The target was U6 snRNA-associated Sm-like protein LSm8.

Target sequence: MSQLQSYVGKKILAVTNDGRILVGILCGLDQTTNIIMQNCQERIFSEDEGVEVVDLGLYLIRGDNIAIIGLLDEKEDAELDLENIQAAPLLALKH

Starting minibinder sequence: MSEISEEAIIEALARILYATGVKEVVVINKEIIRELKEQLEKEPGSEAKRDYKRALKMILKAAQ

Modelled complex:
């Protein structure tokens, strides 16, 4: 299935197995799904405050640490009011 | 049951996807599929979990 290949050049949201949310432009991927993102930023969600953004630049994510890749619309993402989005951080959720 | 990190990822991602408008995903870690199905069966009636259930169904649909 090559659906992820069709995301190359587009803005994506990656969820890692350790609960990080990374947003950036998908530059490329390999057969083990290691990916390189440019203009990568980590988005840190909390229940009490808006989203904190940490710029990472060019960033590699190992394929064995990727859980889900979501496709973003770059224009719609740029229009999000991150200061007013609250969600439980992934690392705070446990069973 | 110690695989709750997969459950936690799914729940938080569902809220984030819902808030950010992501409508298309690719599931890379297929181990979460079993957890998705279990979560859909476990707590059907809670109103507080309605958005959670809708997001889980979206992720499961995308994983097929």
């Amino acid at each position: 299935m090559s659906q992820l290949q069709s995301y190359v050049g587009k803005k994506i949201l990656a969820v890692t197995n350790d609960g990080r949310i990374l947003v950036g432009i998908l530059c490329g991927l390999d057969q083990t799904t290691n990916i390189i993102m440019q203009n990568c930023q980590e988005r840190i969600f909390s229940e009490d405050e808006g989203v904190e953004v940490v710029d990472l630049g060019l960033y590699l994510i190992r394929g064995d640490n990727i859980a889900i890749i979501g496709l973003l619309d770059e224009k719609e993402d740029a229009e999000l009011d991150l200061e007013n989005i609250q969600a439980a951080p992934l690392l705070a959720l446990k069973h | 049951m110690s695989e709750i990190s997969e459950e936690a990822i799914i729940e938080a991602l569902a809220r984030i996807l819902y808030a950010t408008g992501v409508k298309e995903v690719v599931v890379i870690n297929k181990e979460i599929i079993r957890e998705l199905k279990e979560q859909l069966e476990k707590e059907p009636g809670s109103e507080a979990k309605r958005d959670y259930k809708r997001a889980l169904k979206m992720i499961l649909k995308a994983a097929q």

All structures and effects on binding described here were predicted by a model, not measured in a laboratory.

## Step 1

The variant with leucine in place of binder Met1, aspartate in place of Asn29 and valine in place of Ile32 was predicted to bind about as well as the starting design, which remained the incumbent. Asp29 kept a backbone hydrogen bond to target Ala67 and gained a salt bridge to target Lys94, but lost the hydrogen bond to target Asn17. Val32 contacted target Leu93 instead of Ile68, and Leu1 lost a marginal contact. These exchanges may have cancelled out.

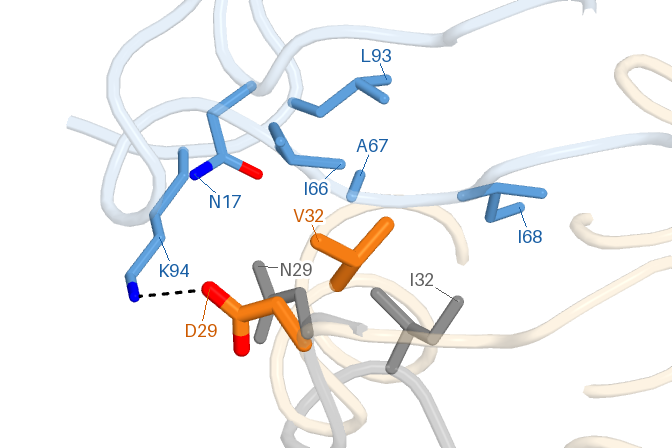
Aspartate in place of Asn29 and valine in place of Ile32 near target Asn17, Ala67, Ile68, Leu93 and Lys94, with old side chains gray, new ones orange and target residues blue. Dashes in these pictures mark polar contacts in a single prediction; the discussion ignores those that don't recur across predictions.

## Step 2

Introduced into the incumbent, proline in place of Val22 and alanines in place of Val25 and Val26 produced a large predicted loss in binding and were discarded. The variant could not be placed reliably on the target. The valines had covered target Gly70 and Leu72, Ile68, and Gln3 and Tyr7, respectively. Alanine offers less nonpolar surface and favors strands less than valine, while proline may have distorted the adjoining loop.

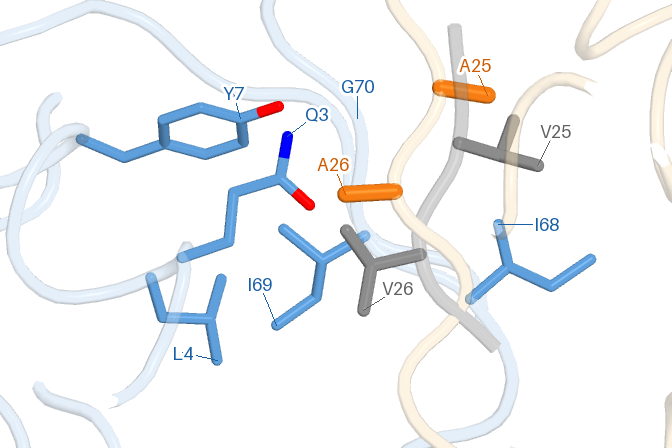
Alanines in place of Val25 and Val26 near target Gln3, Tyr7, Ile68 and Ile69.

## Step 3

With glutamate in place of Ser5, aspartate in place of Asn29 and valine in place of Ile32, the binder was predicted to bind far more strongly and became the incumbent. Asp29 now combined the salt bridge to target Lys94 with hydrogen bonds to target Asn17 and Ala67. Val32 rested on target Leu93 and Lys94, while binder Ile9 and Ile33 gained contacts with target Leu91 and Ile68, respectively. Glu5 only grazed target Leu91, which hardly explained the difference from step 1, although the combination appeared to hold the target's C-terminal tail better.

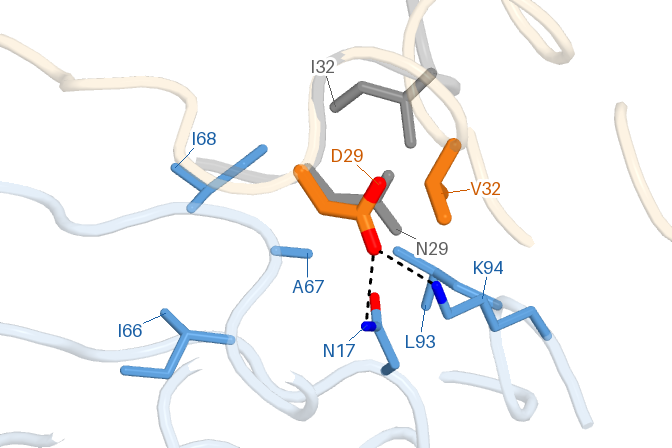
Aspartate in place of Asn29 and valine in place of Ile32 near target Asn17, Ala67, Leu93 and Lys94.

## Step 4

Methionine in place of binder Leu13, arginine in place of Glu24 and glutamate in place of Asp29 appeared to leave predicted affinity far lower, and were dropped. No dependable complex emerged. Leu13 had touched target Val15, and Glu24 had hydrogen-bonded to target Gln3 and Tyr7. Arginine cannot accept hydrogen bonds as a carboxylate does, and the longer Glu29 may have fitted poorly between target Asn17 and Lys94.

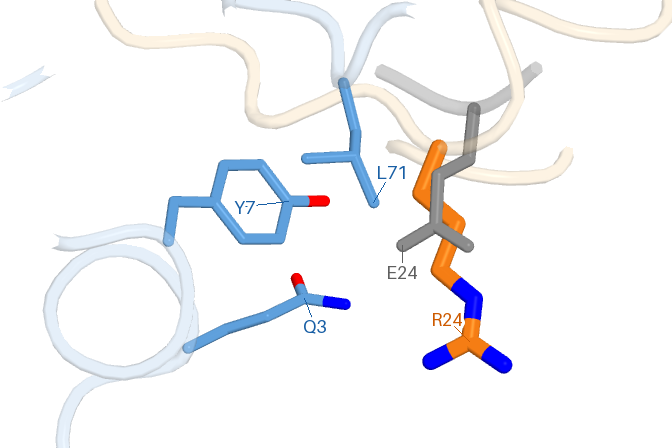
Arginine in place of Glu24 near target Gln3, Tyr7 and Leu71.

## Step 5

Valine in place of Ile16, arginine in place of Lys23 and isoleucine in place of Val25 shifted predicted binding very unfavorably, so the incumbent stood. The binding mode became uncertain. Ile16 had packed against target Ile21 and Phe45, Lys23 had formed a salt bridge with target Glu76, and Val25 had met target Ile68. Although all three mutations preserved chemical character, the altered shapes may not have fitted.

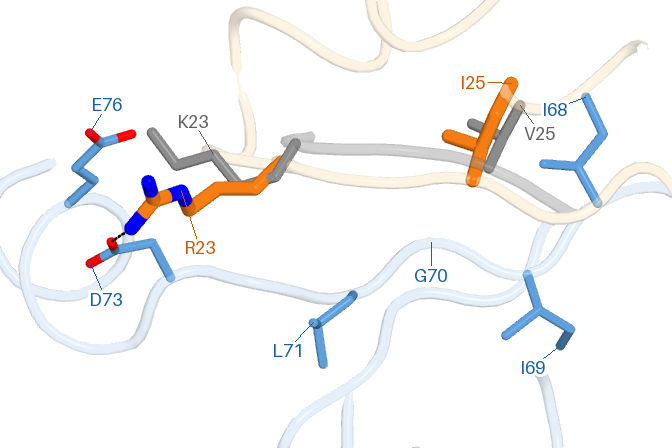
Isoleucine in place of Val25 and arginine in place of Lys23 near target Ile68, Leu71 and Glu76.

## Step 6

The variant with leucine in place of Thr20, isoleucine in place of Val25 and asparagine in place of Asp29 was predicted to be far less able to bind and was set aside. Leu20 added target Phe45 to its contact with target Leu13, and Ile25 stayed on target Ile68. Neutral Asn29 kept its hydrogen bonds but lost the salt bridge to target Lys94. Helix 1 exchanged contacts along the target's tail, losing Ala87 and Leu91, which suggested a less favorable grip on that segment.

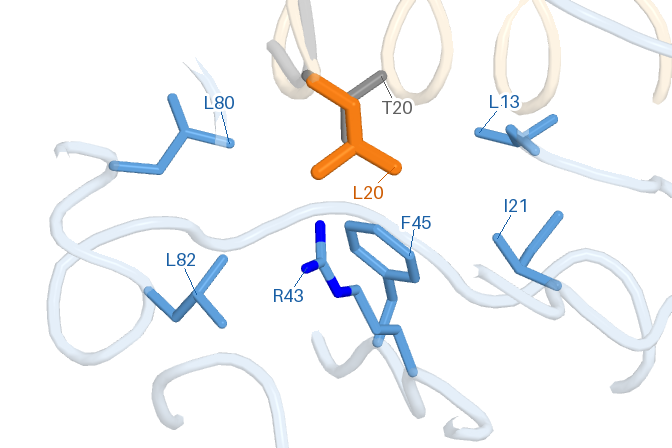
Leucine in place of Thr20 near target Leu13, Ile21 and Phe45.

## Step 7

Valine in place of Ile9, tyrosine in place of Arg15 and serine in place of Asp29 produced a large loss in modelled binding and were not kept. No bound arrangement was trustworthy. All three original residues had held the target's tail: Ile9 at Leu91 and Leu93, Arg15 at Ala87, and Asp29 at Lys94. Shortening the first and removing the charge of the last plausibly loosened that hold.

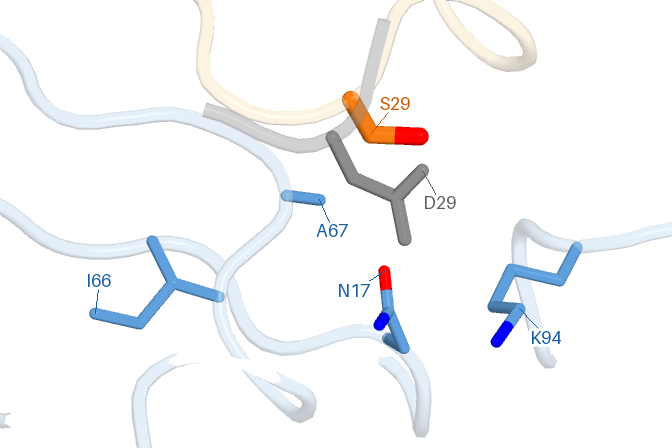
Serine in place of Asp29 near target Asn17, Ala67 and Lys94.

## Step 8

With glutamine in place of Thr20, glutamate in place of Lys23 and valine in place of Ile28, the binder was expected to bind far more weakly, and the incumbent was retained. The model gave no reliable complex. Thr20 had touched target Leu13, and Ile28 had contacted target Thr33, Ile66 and Ile69. Charge reversal at position 23 could have turned attraction to target Glu76 into repulsion, though its effect was not isolated.

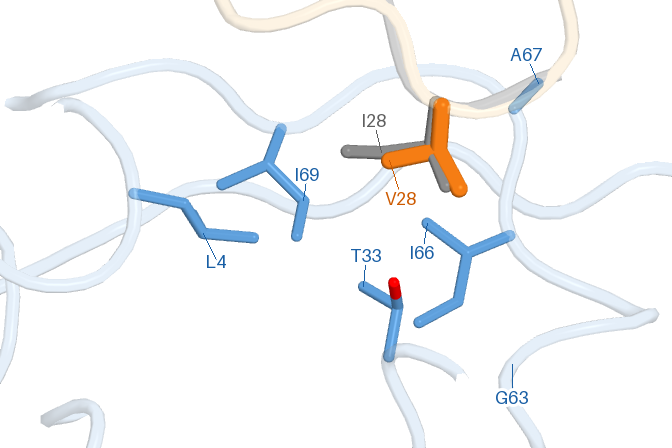
Valine in place of Ile28 near target Thr33, Ile66, Ala67 and Ile69.

## Step 9

Asparagine in place of Arg15, valine in place of Glu24 and isoleucine in place of Val25 seemed to leave computed affinity much lower, and were rejected. Val24 kept the backbone hydrogen bond to target Leu71 but lost those to target Gln3 and Tyr7, suggesting that strand pairing alone was insufficient. Asn15 only brushed target Ala87. Ile25 remained on target Ile68, but binder Ile59 lost contact with it.

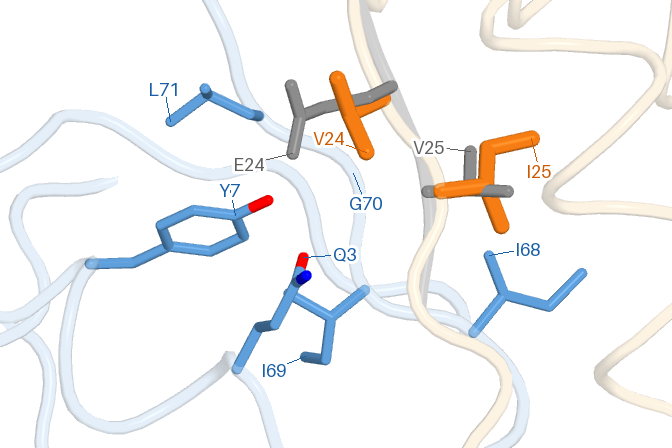
Valine in place of Glu24 and isoleucine in place of Val25 near target Gln3, Tyr7, Ile68 and Leu71.

## Step 10

Methionine in place of Ile9, phenylalanine in place of Ala19 and tyrosine in place of Ile59 left predicted binding about where it was, and the incumbent was unchanged. Met9 kept target Leu93 but lost Leu91, Phe19 lay on target Ile85 as alanine had, and Tyr59 lost target Ile68. Small gains elsewhere may have compensated, or these nonpolar contacts may have been individually dispensable.

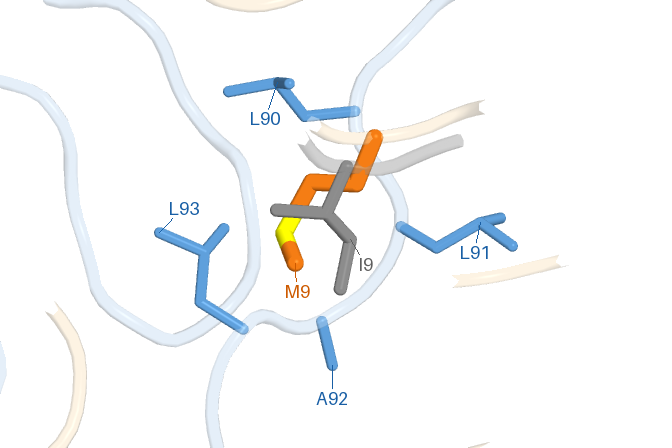
Methionine in place of Ile9 near target Leu91 and Leu93.

## Step 11

The variant with threonine in place of Ala12, isoleucine in place of Glu24 and leucine in place of Ile28 was predicted to be much less able to bind and was discarded. Its position on the target was unresolved. Isoleucine could not reproduce the side-chain hydrogen bonds to target Gln3 and Tyr7. Branched Thr12 may also have crowded target Ala88 and Leu90, and Leu28 may have fitted less well beside target Thr33 and Ile66.

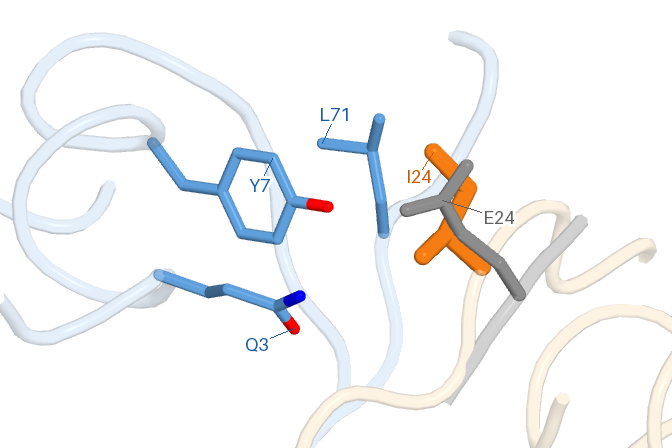
Isoleucine in place of Glu24 near target Gln3, Tyr7 and Leu71.

## Step 12

Phenylalanine in place of Ala12, lysine in place of Val22 and alanine in place of Glu24 produced a large predicted loss in binding and were dropped. Again no convincing complex formed. Ala24 lacked the carboxylate, Lys22 put a charge where valine had met target Leu13 and Gly70, and Phe12 was probably too bulky beside target Ala88 and Leu90.

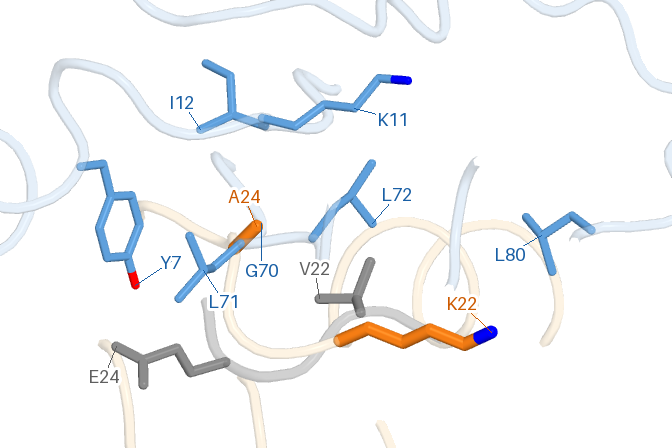
Alanine in place of Glu24 and lysine in place of Val22, laid onto the earlier design's pose, near target Tyr7, Gly70, Leu71 and Leu72.

## Step 13

With serine in place of Ala12, valine in place of Ile28 and isoleucine in place of Ala55, the binder was predicted to bind more strongly and became the incumbent. Ser12 preserved the packing against target Ala88 and Leu90 and added hydrogen bonds to their backbone. A small, unbranched hydroxyl side chain thus appeared to suit this site, although it was not tested alone. Val28 kept target Thr33, Ile66 and Ala67 while losing Ile69, and Ile55 made no persistent target contact.

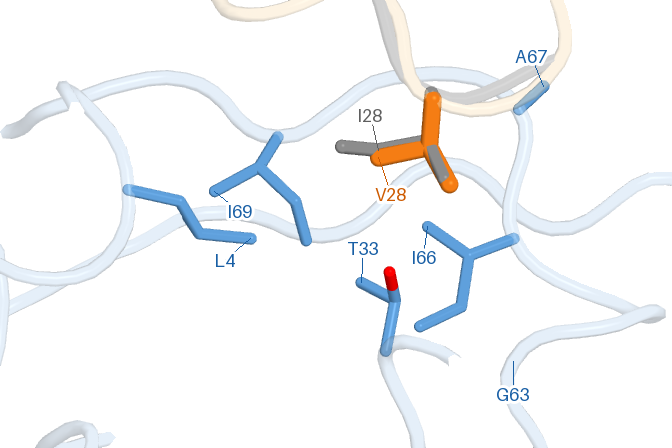
Valine in place of Ile28 near target Thr33, Ile66, Ala67 and Ile69.

## Step 14

Valine in place of Ile10, lysine in place of Ala19 and glutamate in place of Tyr52 appeared to leave predicted affinity higher, and all were carried forward in a new incumbent. Lys19 packed against target Ile85, presumably through its aliphatic stem, where alanine had made only glancing contact. Binder Leu17 also reached target Leu13. Positions 10 and 52 had no stable target contacts before or after, so any contribution from them was unexplained.

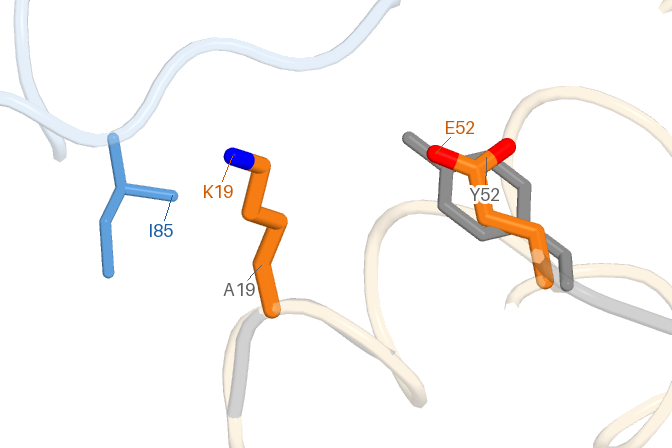
Lysine in place of Ala19 and glutamate in place of Tyr52, shown with target Ile85.

## Step 15

Alanine in place of Ile4, leucine in place of Thr20 and leucine in place of Ala48 left modelled binding essentially unchanged, so the incumbent stood. Positions 4 and 48 remained off the interface. Leu20 added target Arg43 to its contacts with target Leu13 and Phe45, and helix 1 gained hydrogen bonds to the backbone of target Gln86 and Pro89. Lost packing against target Tyr7, Ala87 and Ala88 may have offset these gains.

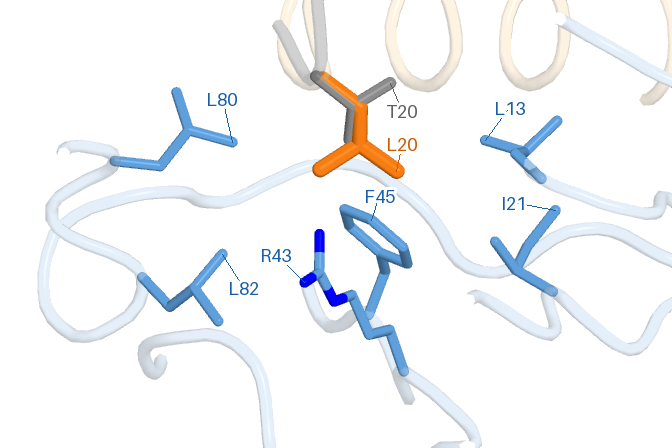
Leucine in place of Thr20 near target Leu13, Arg43 and Phe45.

## Step 16

The variant with leucine in place of Thr20, isoleucine in place of Val25 and glutamate in place of Arg54 was predicted to be less able to bind and was not kept. Leu20 and Ile25 retained their predecessors' partners, and position 54 stayed clear of the target. Despite some new contacts elsewhere, Ser12 lost its hydrogen bond to target Ala88 and its packing against target Ala88 and Leu90. Because Leu20 had been tolerated in step 15, Ile25, common to several weaker variants, was the likelier cause.

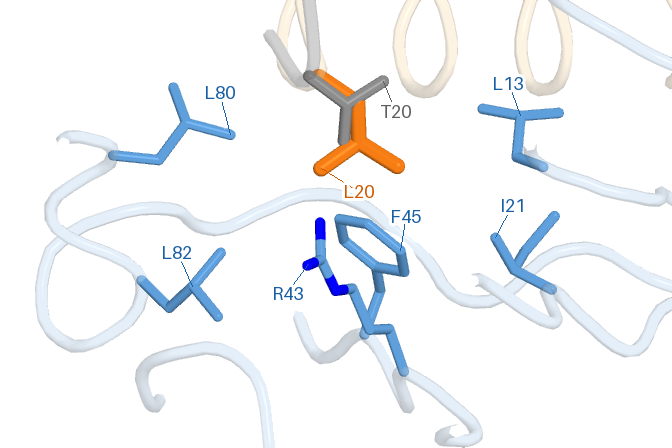
Leucine in place of Thr20 near target Leu13, Ile21 and Phe45.

## Step 17

Tyrosines in place of Thr20 and Glu24, with leucine in place of Val32, produced a large loss in predicted binding and were discarded. The variant had no well-defined placement. Tyr24 removed the carboxylate that had engaged target Gln3 and Tyr7. Tyr20 may have crowded target Leu13 and Phe45, and Leu32 may have disturbed the packing against target Leu93 and Lys94.

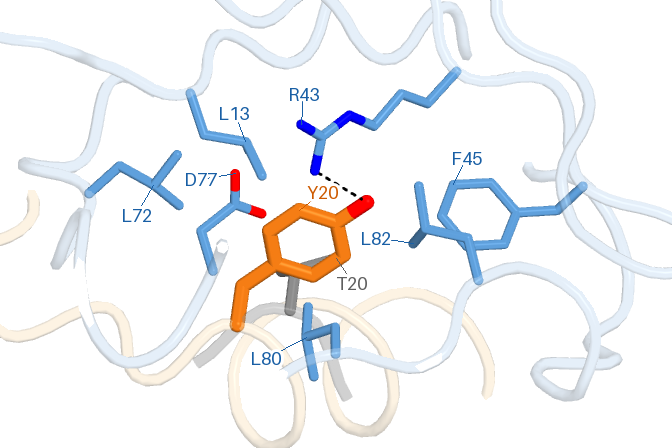
Tyrosine in place of Thr20 near target Leu13, Arg43 and Phe45.

## Final design and target preferences

The best design was the incumbent from step 14, which combined the mutations of steps 3, 13 and 14. Its interface was modelled with confidence, and it was predicted to bind far better than the starting design.

Final sequence: MSEIEEEAIVESLARILYKTGVKEVVVVDKEVIRELKEQLEKEPGSEAKRDEKRILKMILKAAQ

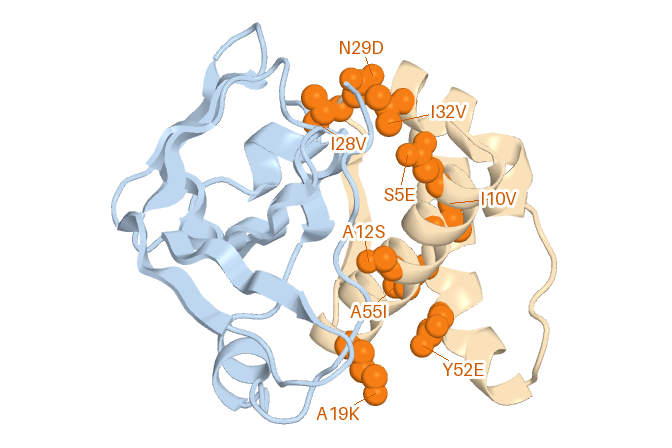
The final complex, with the target pale blue, the binder pale orange and side chains that differ from the start as orange spheres.

Because mutations always came in groups, the preferences at single positions were inferences. The predictions favored a binder segment spanning positions 23 to 29, paired through its backbone with target Ala67, Ile69 and Leu71. Along it they favored Lys23 opposite target Glu76, Glu24 hydrogen-bonded to target Gln3 and Tyr7, valines at 25 and 26, valine or isoleucine at 28, and Asp29 between target Asn17 and Lys94.

They also favored nonpolar side chains at binder positions 13, 16 and 17 over target Leu13, Val15, Ile21 and Phe45, with threonine or possibly leucine at 20 and valine at 22. The target's tail was best held by nonpolar residues at 9 and 32, a small hydrogen-bonding serine at 12, and the long side chains of Arg15 and Lys19.

The predictions argued against replacing Glu24, Lys23 or Asp29, exchanging Val25 for either alanine or isoleucine, and placing branched or bulky residues at position 12. Every variant containing such a change was predicted to bind more weakly than its incumbent.